The binder covers a patch of strands, loops and a little helix on its target, a peptidase S24/S26A/S26B/S26C domain-containing protein from Aeromonadaceae. The binder is a nanobody, numbered sequentially along its chain, with binding loops CDR1, CDR2 and CDR3. Every structure and outcome here is computed, and none is confirmed by experiment.

Target sequence: MIARYKNVNLEWLATGEGPKYPGDHSVDTAIAVSKDEFDEEYALVDGYHVTVSTGHGAFNGDDTPVMRRLAFRRKWLKYRNFKPEQLKVVFAKGDSMEPTINSGDSLLINLASTRPIDGEIFVVRLGDDLYAKRIQKRWDGAIELLSDNKEYKEQVIPASELDRLAIIGQVVWIGKDVGK

Starting binder: QVQLVESGGGLVQPGGSLRLSCAASGSNVSTNTMGWYRQAPGKQRELVAHIAIFGLTKYADSVKGRFTISRDNAKNTVYLQMNSLKPEDTAVYYCNERRGIGSFYGELVDGGKDSWGQGTQVTVSS

The predicted pose of the binder on its target:
């Protein structure tokens, strides 16, 4: 939530002390946290205004600049064995992965994870469009793209057509806005 | 069918600059991993730079800081801006599209495919 405010004072974000917004001088006991102290505790992950379909395919193109950044604790990234430079955030649209992913959810993608892992969720490109799907490998080399919403049929990509499929990365965290 | 057409090569003095262009058809440069490779006489073809979705780039160590890969999605075209050229940059430069699982890190795995242009000559000499 705090990472969504473009004008948030970084010193306030790291400690909760000092002015919440730049130029706010109302706090007498503020302790400034330097940008270097923040960068030691948190890594910023770029979020793109690229809609990833969880239903029928849709792709917005990638000329859109970075829309926002999300801060993740470096201890957590290290625990998960993630490198911050290999992570991106994208936004889900559609209902094909319900209840696991809802439309509007943020998806943290590990771009280093591009080989299929059975039962895991990936962002994939099929044709010109991006999708969030569960992947299942078949013995014959085909890849099954599965929707968690069972109103959607699975898609099977034969081994002979795998050049049309790219695995962008694994979905490793989902940010949900709940409670409204 | 993917077709890649390079242009912009030529003869240039050391320290000079060139900009290579790769016009693509039958492919979308905005979502595929696009790259530039080069091959000098008697040597293996080597990666120079590639660009993938989200604008992610990778460069060979020998060209970092001197070369910049970019793309224009509206023109479906990939560029290689080459600055501070050296005689060892002399080679045929090839545009590449790499598709399939793992293609974003320049890997070619089972079911993956490369498409190549015909190449454009870059010569750096006095």
């Amino acid at each position: 939530m705090i990472a969504r405010y473009k004008n948030v004072n970084l010193e306030w974000l790291a400690t909760g002390e000092g002015p919440k917004y730049p130029g706010d001088h109302s706090v007498d006991t503020a302790i400034a946290v330097s940008k270097d102290e923040f960068d030691e505790e948190y890594a910023l992950v770029d979020g793109y205004h690229v809609t990833v379909s969880t239903g029928h395919g849709a792709f917005n193109g990638d000329d859109t600049p970075v829309m926002r950044r999300l801060a993740f604790r470096r201890k957590w990234l290290k625990y998960r064995n993630f490198k911050p430079e290999q992570l991106k955030v994208v936004f889900a649209k559609g209902d094909s992965m319900e209840p696991t992913i809802n439309s509007g959810d943020s998806l943290l993608i590990n771009l280093a994870s591009t080989r299929p892992i059975d039962g895991e969720i990936f962002v994939v490109r099929l044709g010109d469009d991006l999708y969030a799907k569960r992947i299942q490998k078949r013995w014959d080399g085909a890849i099954e793209l599965l929707s968690d919403n069972k109103e959607y049929k699975e898609q099977v990509i034969p081994a002979s057509e795998l050049d049309r499929l790219a695995i962008i990365g694994q979905v490793v965290w989902i940010g949900k806005d709940v409670g409204k | 069918q993917v077709q890649l057409v390079e242009s912009g090569g030529g003869l240039v003095q050391p320290g000079g600059s060139l900009r290579l262009s790769c016009a693509a058809s039958g492919s979308n440069v905005s979502t595929n991993t696009m790259g530039w490779y080069r091959q000098a006489p008697g040597k293996q073809r080597e990666l120079v730079a590639h660009i993938a979705i989200f604008g992610l780039t990778k460069y060979a160590d020998s060209v970092k800081g001197r070369f910049t890969i970019s793309r224009d999605n509206a023109k479906n075209t990939v560029y290689l801006q080459m600055n501070s050229l050296k005689p060892e940059d002399t080679a045929v430069y090839y545009c590449n599209e790499r598709r399939g699982i793992g293609s974003f890190y320049g890997e070619l795995v089972d079911g993956g495919k490369d498409s190549w242009g015909q190449g454009t000559q870059v010569t750096v000499s006095s």

Each candidate is made from the best design so far, initially the starting binder, and compared with it.

## Candidate 1

Problem: Is F54M, in CDR2, predicted to bind better, worse or the same?

Solution: Worse. Binder F54 nestles among target Y48, K88, V90 and L111, whereas the methionine variant cannot be placed reliably. Methionine is also hydrophobic, so the site probably favors the flat, rigid ring. F54 stays.

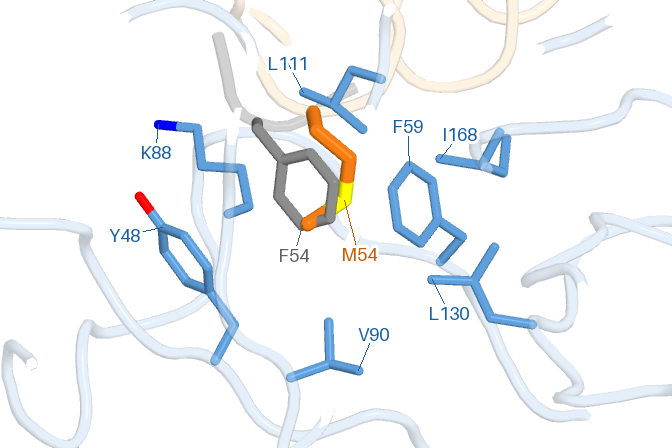
F54M near target Y48, K88, V90 and L111, with the old side chain gray, the new one orange and target residues blue. The close-ups each come from a single predicted structure, whose polar contacts are dashed; the text counts only contacts that most of the models share.

## Candidate 2

Problem: If N32W in CDR1 were the only difference, would predicted binding remain the same?

Solution: No, it would decrease. Binder N32 hydrogen-bonds to target R125, and with tryptophan no dependable pose emerges. The bulky ring may be unable to replace that polar contact, and it is not kept.

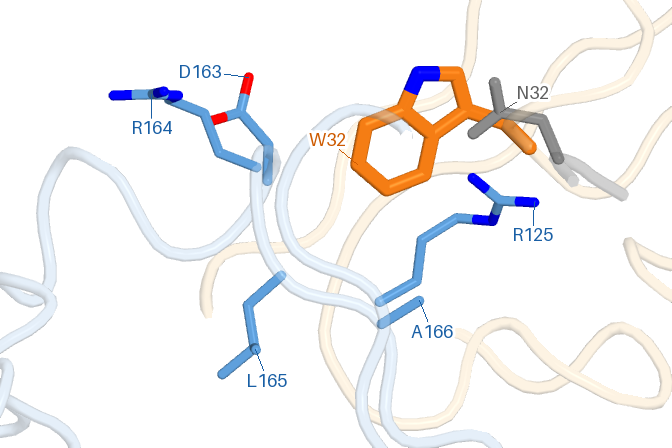
N32W near target R125, D163 and R164.

## Candidate 3

Problem: Were the binder to carry N28R in CDR1 and F104E, E107W and G111W in CDR3, how would it fare?

Solution: Likely far worse, and all are discarded. Beforehand, binder N28 rests against target D128, F104 grazes target I167 and I168, and E107 has no lasting contact. Binder G111 bonds backbone to backbone with target D163, an approach tryptophan might obstruct. The variant has no trustworthy pose, however, and blame cannot be assigned.

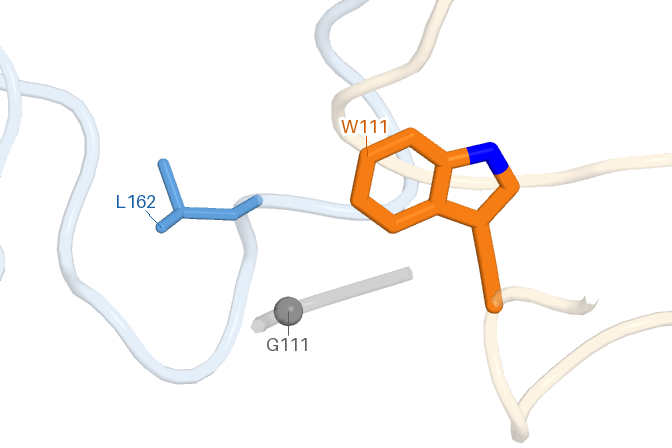
G111W near target L162, with the variant laid onto the earlier design's pose.

## Candidate 4

Problem: Does S30D, in CDR1, give better predicted affinity than the best design so far?

Solution: No, poorer affinity. Binder S30 brushes target F59 and D62, and the variant's position is uncertain. A new negative charge beside target D62 plausibly causes repulsion. Serine stays.

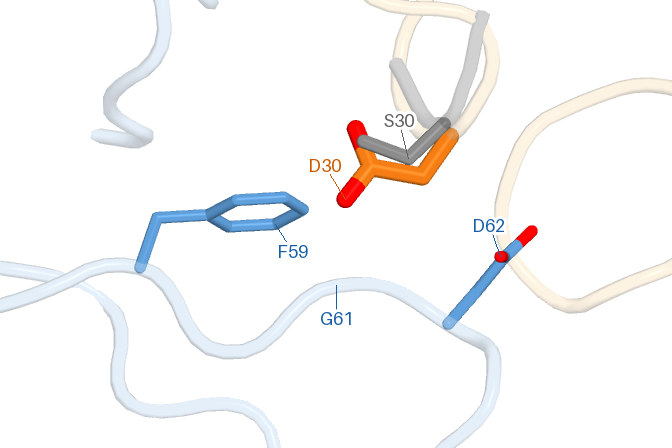
S30D near target F59, G61 and D62.

## Candidate 5

Problem: Are N28S and N32R in CDR1, L in place of I at CDR2's position 53 (I53L), and I101S in CDR3 together predicted to help or harm binding?

Solution: They help, and all carry forward. Binder S28 keeps contact with target D128 and adds a hydrogen bond to it through its own backbone. Binder R32 trades asparagine's bond to target R125 for a salt bridge with D128 and a bond to the G127 backbone, although it lies against the like-charged R125.

Binder L53 keeps isoleucine's contacts with target L130 and I168 but leaves F59. Binder S101 only skims target L165, A166 and I167, where isoleucine pressed against P116 and I167. The pose shifts: binder T31 bonds to the target D128 backbone and Y105 reaches target Q86, while framework R71 and N73 lose links to target D62 and D63, respectively. No single mutation can take the credit here.

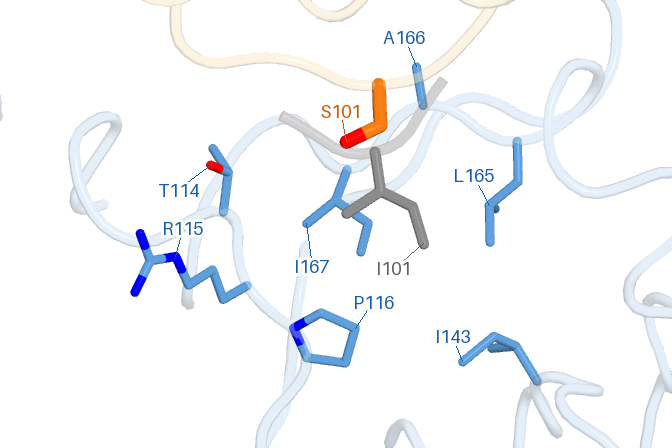
I101S near target P116, L165, A166 and I167.

## Candidate 6

Problem: Is G100E, in CDR3, predicted to be better, worse or the same for binding?

Solution: Far worse. Binder G100 now shares a backbone hydrogen bond with target D163, and the glutamate variant finds no convincing placement. Glycine probably permits a close approach that an added side chain, especially an acid next to an acid, would spoil. G100 stays.

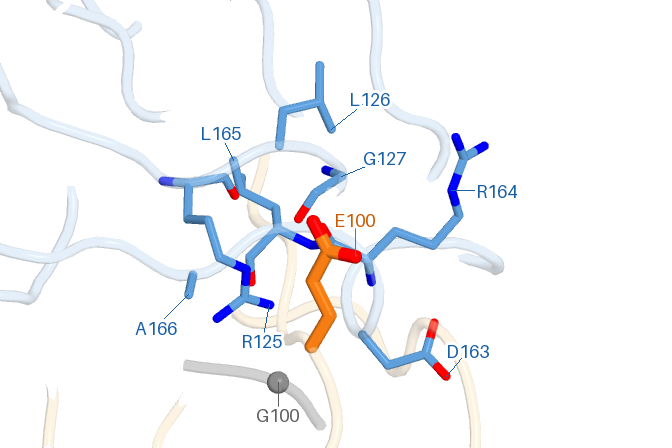
G100E near target R125, D163 and L165, with the variant laid onto the earlier design's pose.

## Candidate 7

Problem: With T31I in CDR1 as the only change, would predicted binding hold steady?

Solution: No, it would increase, so I31 is kept. Binder T31 touches target R125 and L130 and bonds to the D128 backbone. Isoleucine gives up that bond and lies against target R125 and D128, while binder L53 loses target L130. Covering the carbon-rich parts of charged side chains may be worth more here than a hydroxyl.

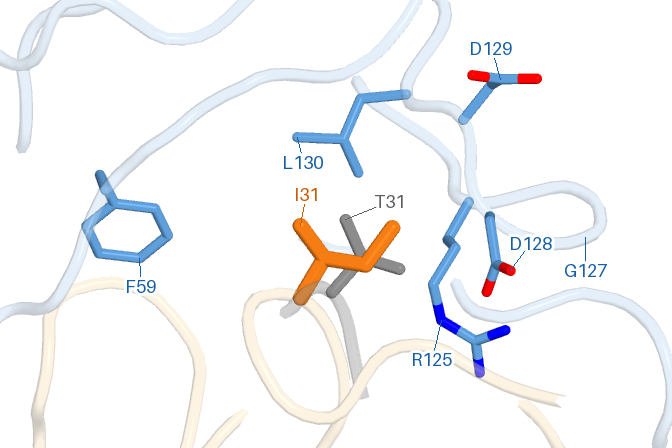
T31I near target F59, R125, D128 and L130.

## Candidate 8

Problem: How would a binder carrying S27G in CDR1 fare against the target?

Solution: Likely better, and G27 carries forward. Both serine and glycine make only glancing contact with target D128, so the contacts do not explain the gain. Glycine's flexibility may help the loop settle.

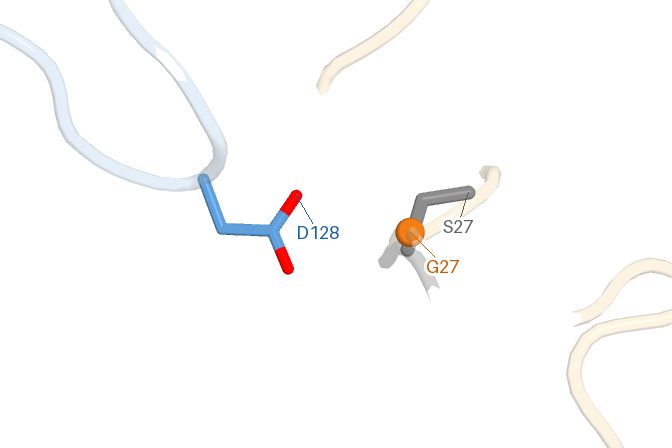
S27G near target D128.

## Candidate 9

Problem: Does L53D, in CDR2, improve predicted affinity?

Solution: No, it is far poorer. Binder L53 now sits against target F59 and I168, and the aspartate variant has no reliable pose. This greasy spot accommodates isoleucine or leucine, but burying a charge there is probably costly. Leucine stays.

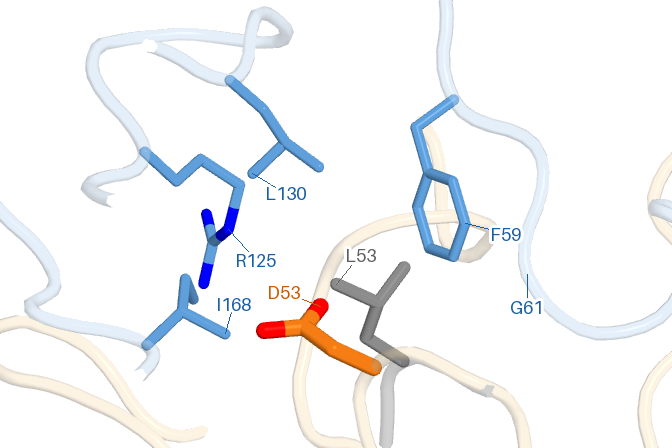
L53D near target F59, L130 and I168.

## Candidate 10

Problem: Do I31T and R32N in CDR1, L56I in CDR2 and E107P in CDR3 help or harm predicted binding?

Solution: They harm it greatly, and none is kept. In the best design so far, binder I31 covers target F59, R125 and D128, and R32 pairs with target D128. Binder L56 leans on target K88, and E107 brushes target T114 and R115. The variant cannot be positioned with confidence. Undoing earlier CDR1 changes is a plausible cause, but this candidate isolates nothing.

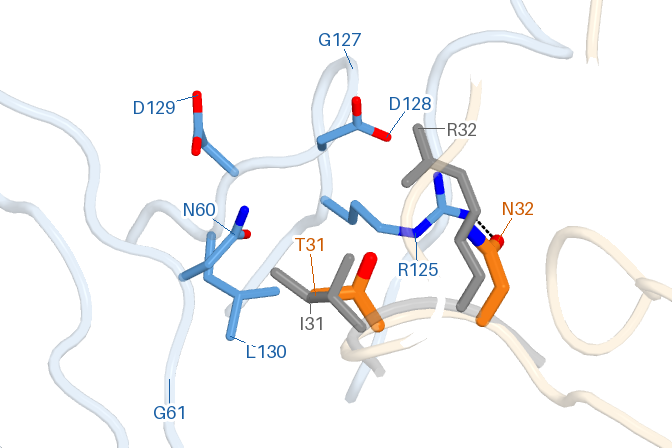
I31T and R32N near target R125, G127 and D128.

## Candidate 11

Problem: Is R32N alone predicted to bind better, worse or the same?

Solution: Far worse, so arginine stays. Binder R32 forms a salt bridge with target D128 and bonds to the G127 backbone; with asparagine, no credible pose remains. Arginine's reach and charge apparently outweigh any repulsion from target R125. Although the starting binder manages with N32, the present design seems to depend on R32, and this reversal could alone account for candidate 10.

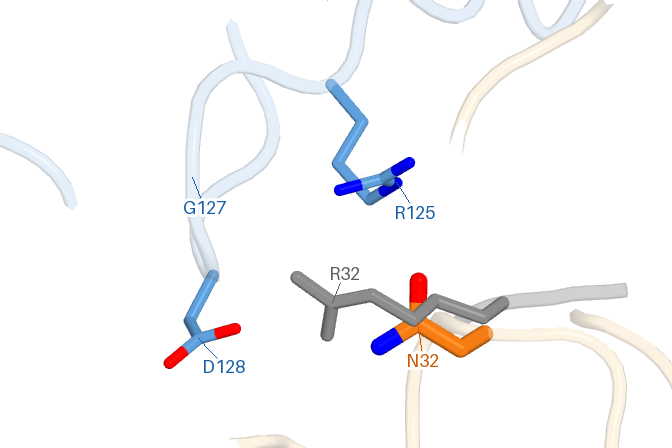
R32N near target R125, G127 and D128.

## Candidate 12

Problem: If A52R and L53I in CDR2 and V109L and D110E in CDR3 were the only differences, would predicted binding remain the same?

Solution: Yes, roughly, and they are not adopted. Unlike alanine, binder R52 reaches the target, touching L111 and bonding to the L111 and I168 backbones. Binder I53 keeps target F59 but loses I168. Binder V109's contact and D110's slight contact with target L162 both fade.

As the pose shifts, binder L56 gains target L111 and F104 gains target P116, while Y105 loses target Q86 and L111. Gains and losses may simply cancel.

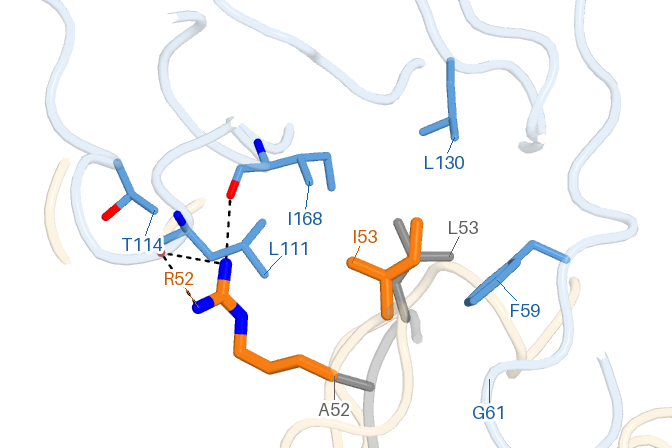
L53I and A52R near target F59, L111 and I168.

## Candidate 13

Problem: Were the binder to carry S28N in CDR1, how would it fare?

Solution: Likely on par, so serine remains. Either residue bonds to target D128 through its own backbone, which may explain the tolerance. Asparagine's added contact with D128 brings no clear benefit.

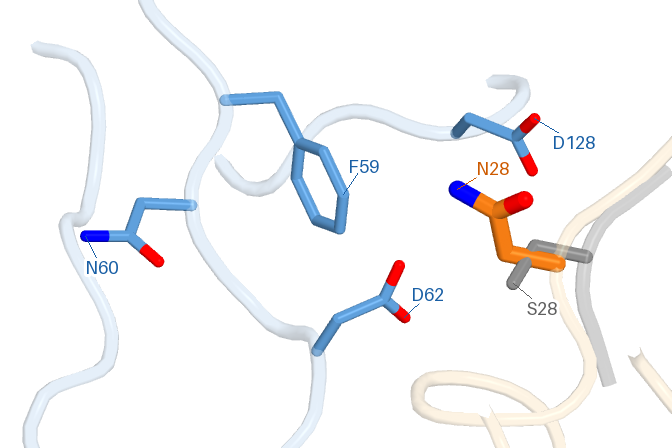
S28N near target F59, D62 and D128.

## Candidate 14

Problem: Does I31V, in CDR1, give better predicted affinity?

Solution: No, about equal affinity, and isoleucine remains. Binder V31 loses target F59 but still covers R125 and D128, and its backbone bonds to R125. Valine is nearly threonine's shape, which suggests that nonpolar character matters more than length here.

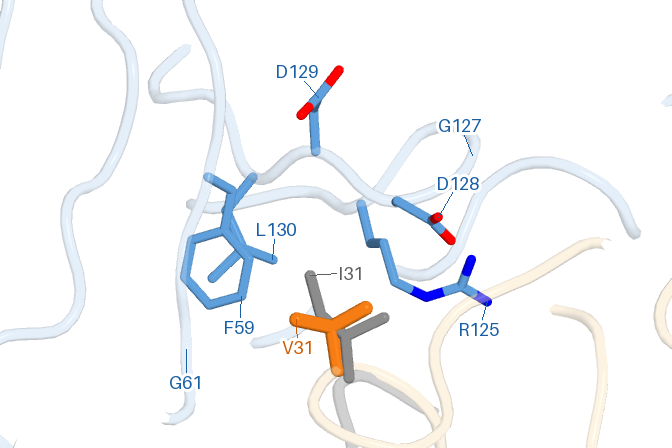
I31V near target F59, R125 and D128.

## Candidate 15

Problem: Are S28V and S30W in CDR1, F54N in CDR2 and G100A in CDR3 expected to help or harm binding?

Solution: They harm it greatly, and all are dropped. Beforehand, binder S28 and G100 use their backbones to bond with target D128 and D163, respectively. Binder S30 grazes target G61 and D62, and F54 occupies the site by target Y48. The variant's placement is unresolved. Positions 30, 54 and 100 have each proved sensitive alone, so there are several suspects.

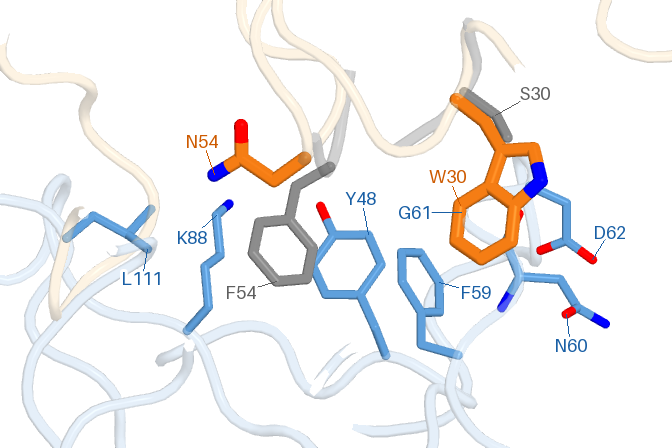
S30W and F54N near target Y48, F59, D62 and K88, with the variant laid onto the earlier design's pose.

## Candidate 16

Problem: Is Y105G, in CDR3, predicted to bind better, worse or the same?

Solution: Worse, so tyrosine stays. Binder Y105 spreads across target Q86, L111 and A112, while glycine merely brushes target R115. Binder S101, which by now bonds to the backbones of target L165 and I167, also loses those bonds. The ring probably both covers surface and steadies the loop.

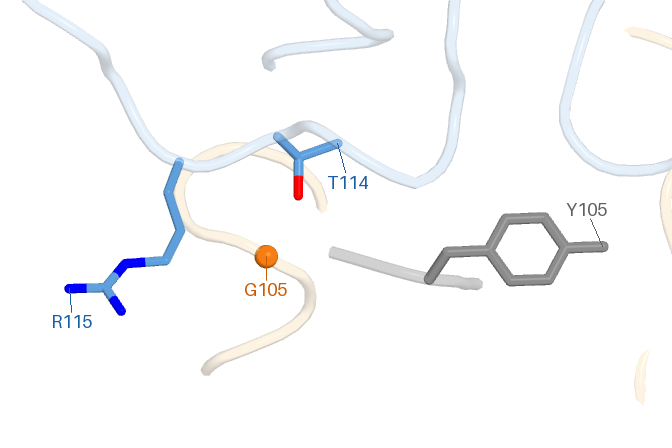
Y105G near target T114 and R115, with the old binder laid onto the new pose.

## Candidate 17

Problem: If D110W in CDR3 were the only difference, would predicted binding remain the same?

Solution: No, it would decrease, and aspartate stays. Binder D110 hardly meets target L162, whereas tryptophan lies against target P116, I143, L162, L165 and I167. Binder N73 also gains target G61, and R99 bonds to the target D163 backbone. However, binder G100 and S101 lose their bonds to the backbones of target D163 and L165, respectively. The ring seems to gain hydrophobic contact by disturbing more valuable backbone pairing.

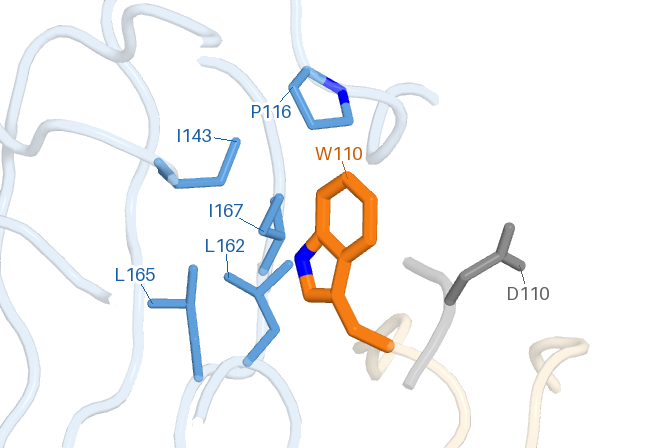
D110W near target P116, I143, L162, L165 and I167.

## The resulting design

The best design overall is candidate 8, carrying S27G, N28S, T31I, N32R, I53L and I101S. It is predicted to bind far better than the starting binder, with moderate confidence in the modelled interface.

Final sequence: QVQLVESGGGLVQPGGSLRLSCAASGGSVSIRTMGWYRQAPGKQRELVAHIALFGLTKYADSVKGRFTISRDNAKNTVYLQMNSLKPEDTAVYYCNERRGSGSFYGELVDGGKDSWGQGTQVTVSS

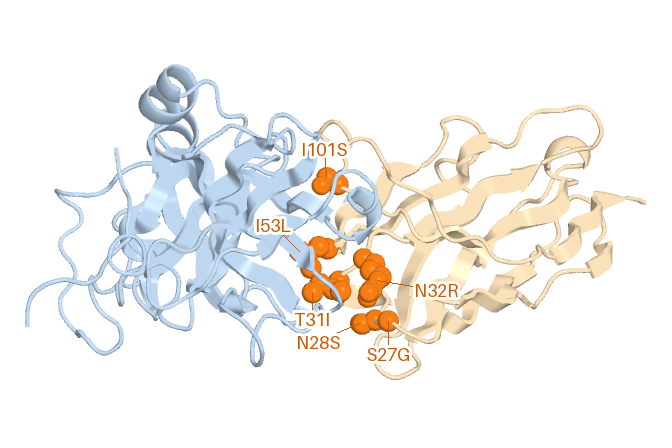
The final complex, with the target pale blue, the binder pale orange and side chains that differ from the start as orange spheres.

## What this target wants

In CDR1, the predictions favor arginine at 32 to pair with target D128, isoleucine or valine at 31 against target R125 and D128, and glycine at 27. Serine and asparagine serve equally at 28.

In CDR2, they favor an aliphatic residue at 53 beside target F59 and I168, and phenylalanine at 54 among target Y48, K88, V90 and L111.

In CDR3, they favor glycine at 100 and a loop that keeps G100 and S101 bonded to the target backbone at D163, L165 and I167. Tyrosine at 105 covers target Q86, L111 and A112. Salt bridges from binder R99 to target D163 and framework R71 to target D63 also appear, though neither is tested by mutation.

The predictions disfavor acids at binder positions 30, 53 and 100, tryptophan at 32 or 110, a return to asparagine at 32, and removal of the rings at 54 and 105. They also suggest avoiding extra bulk that costs CDR3 its backbone pairing.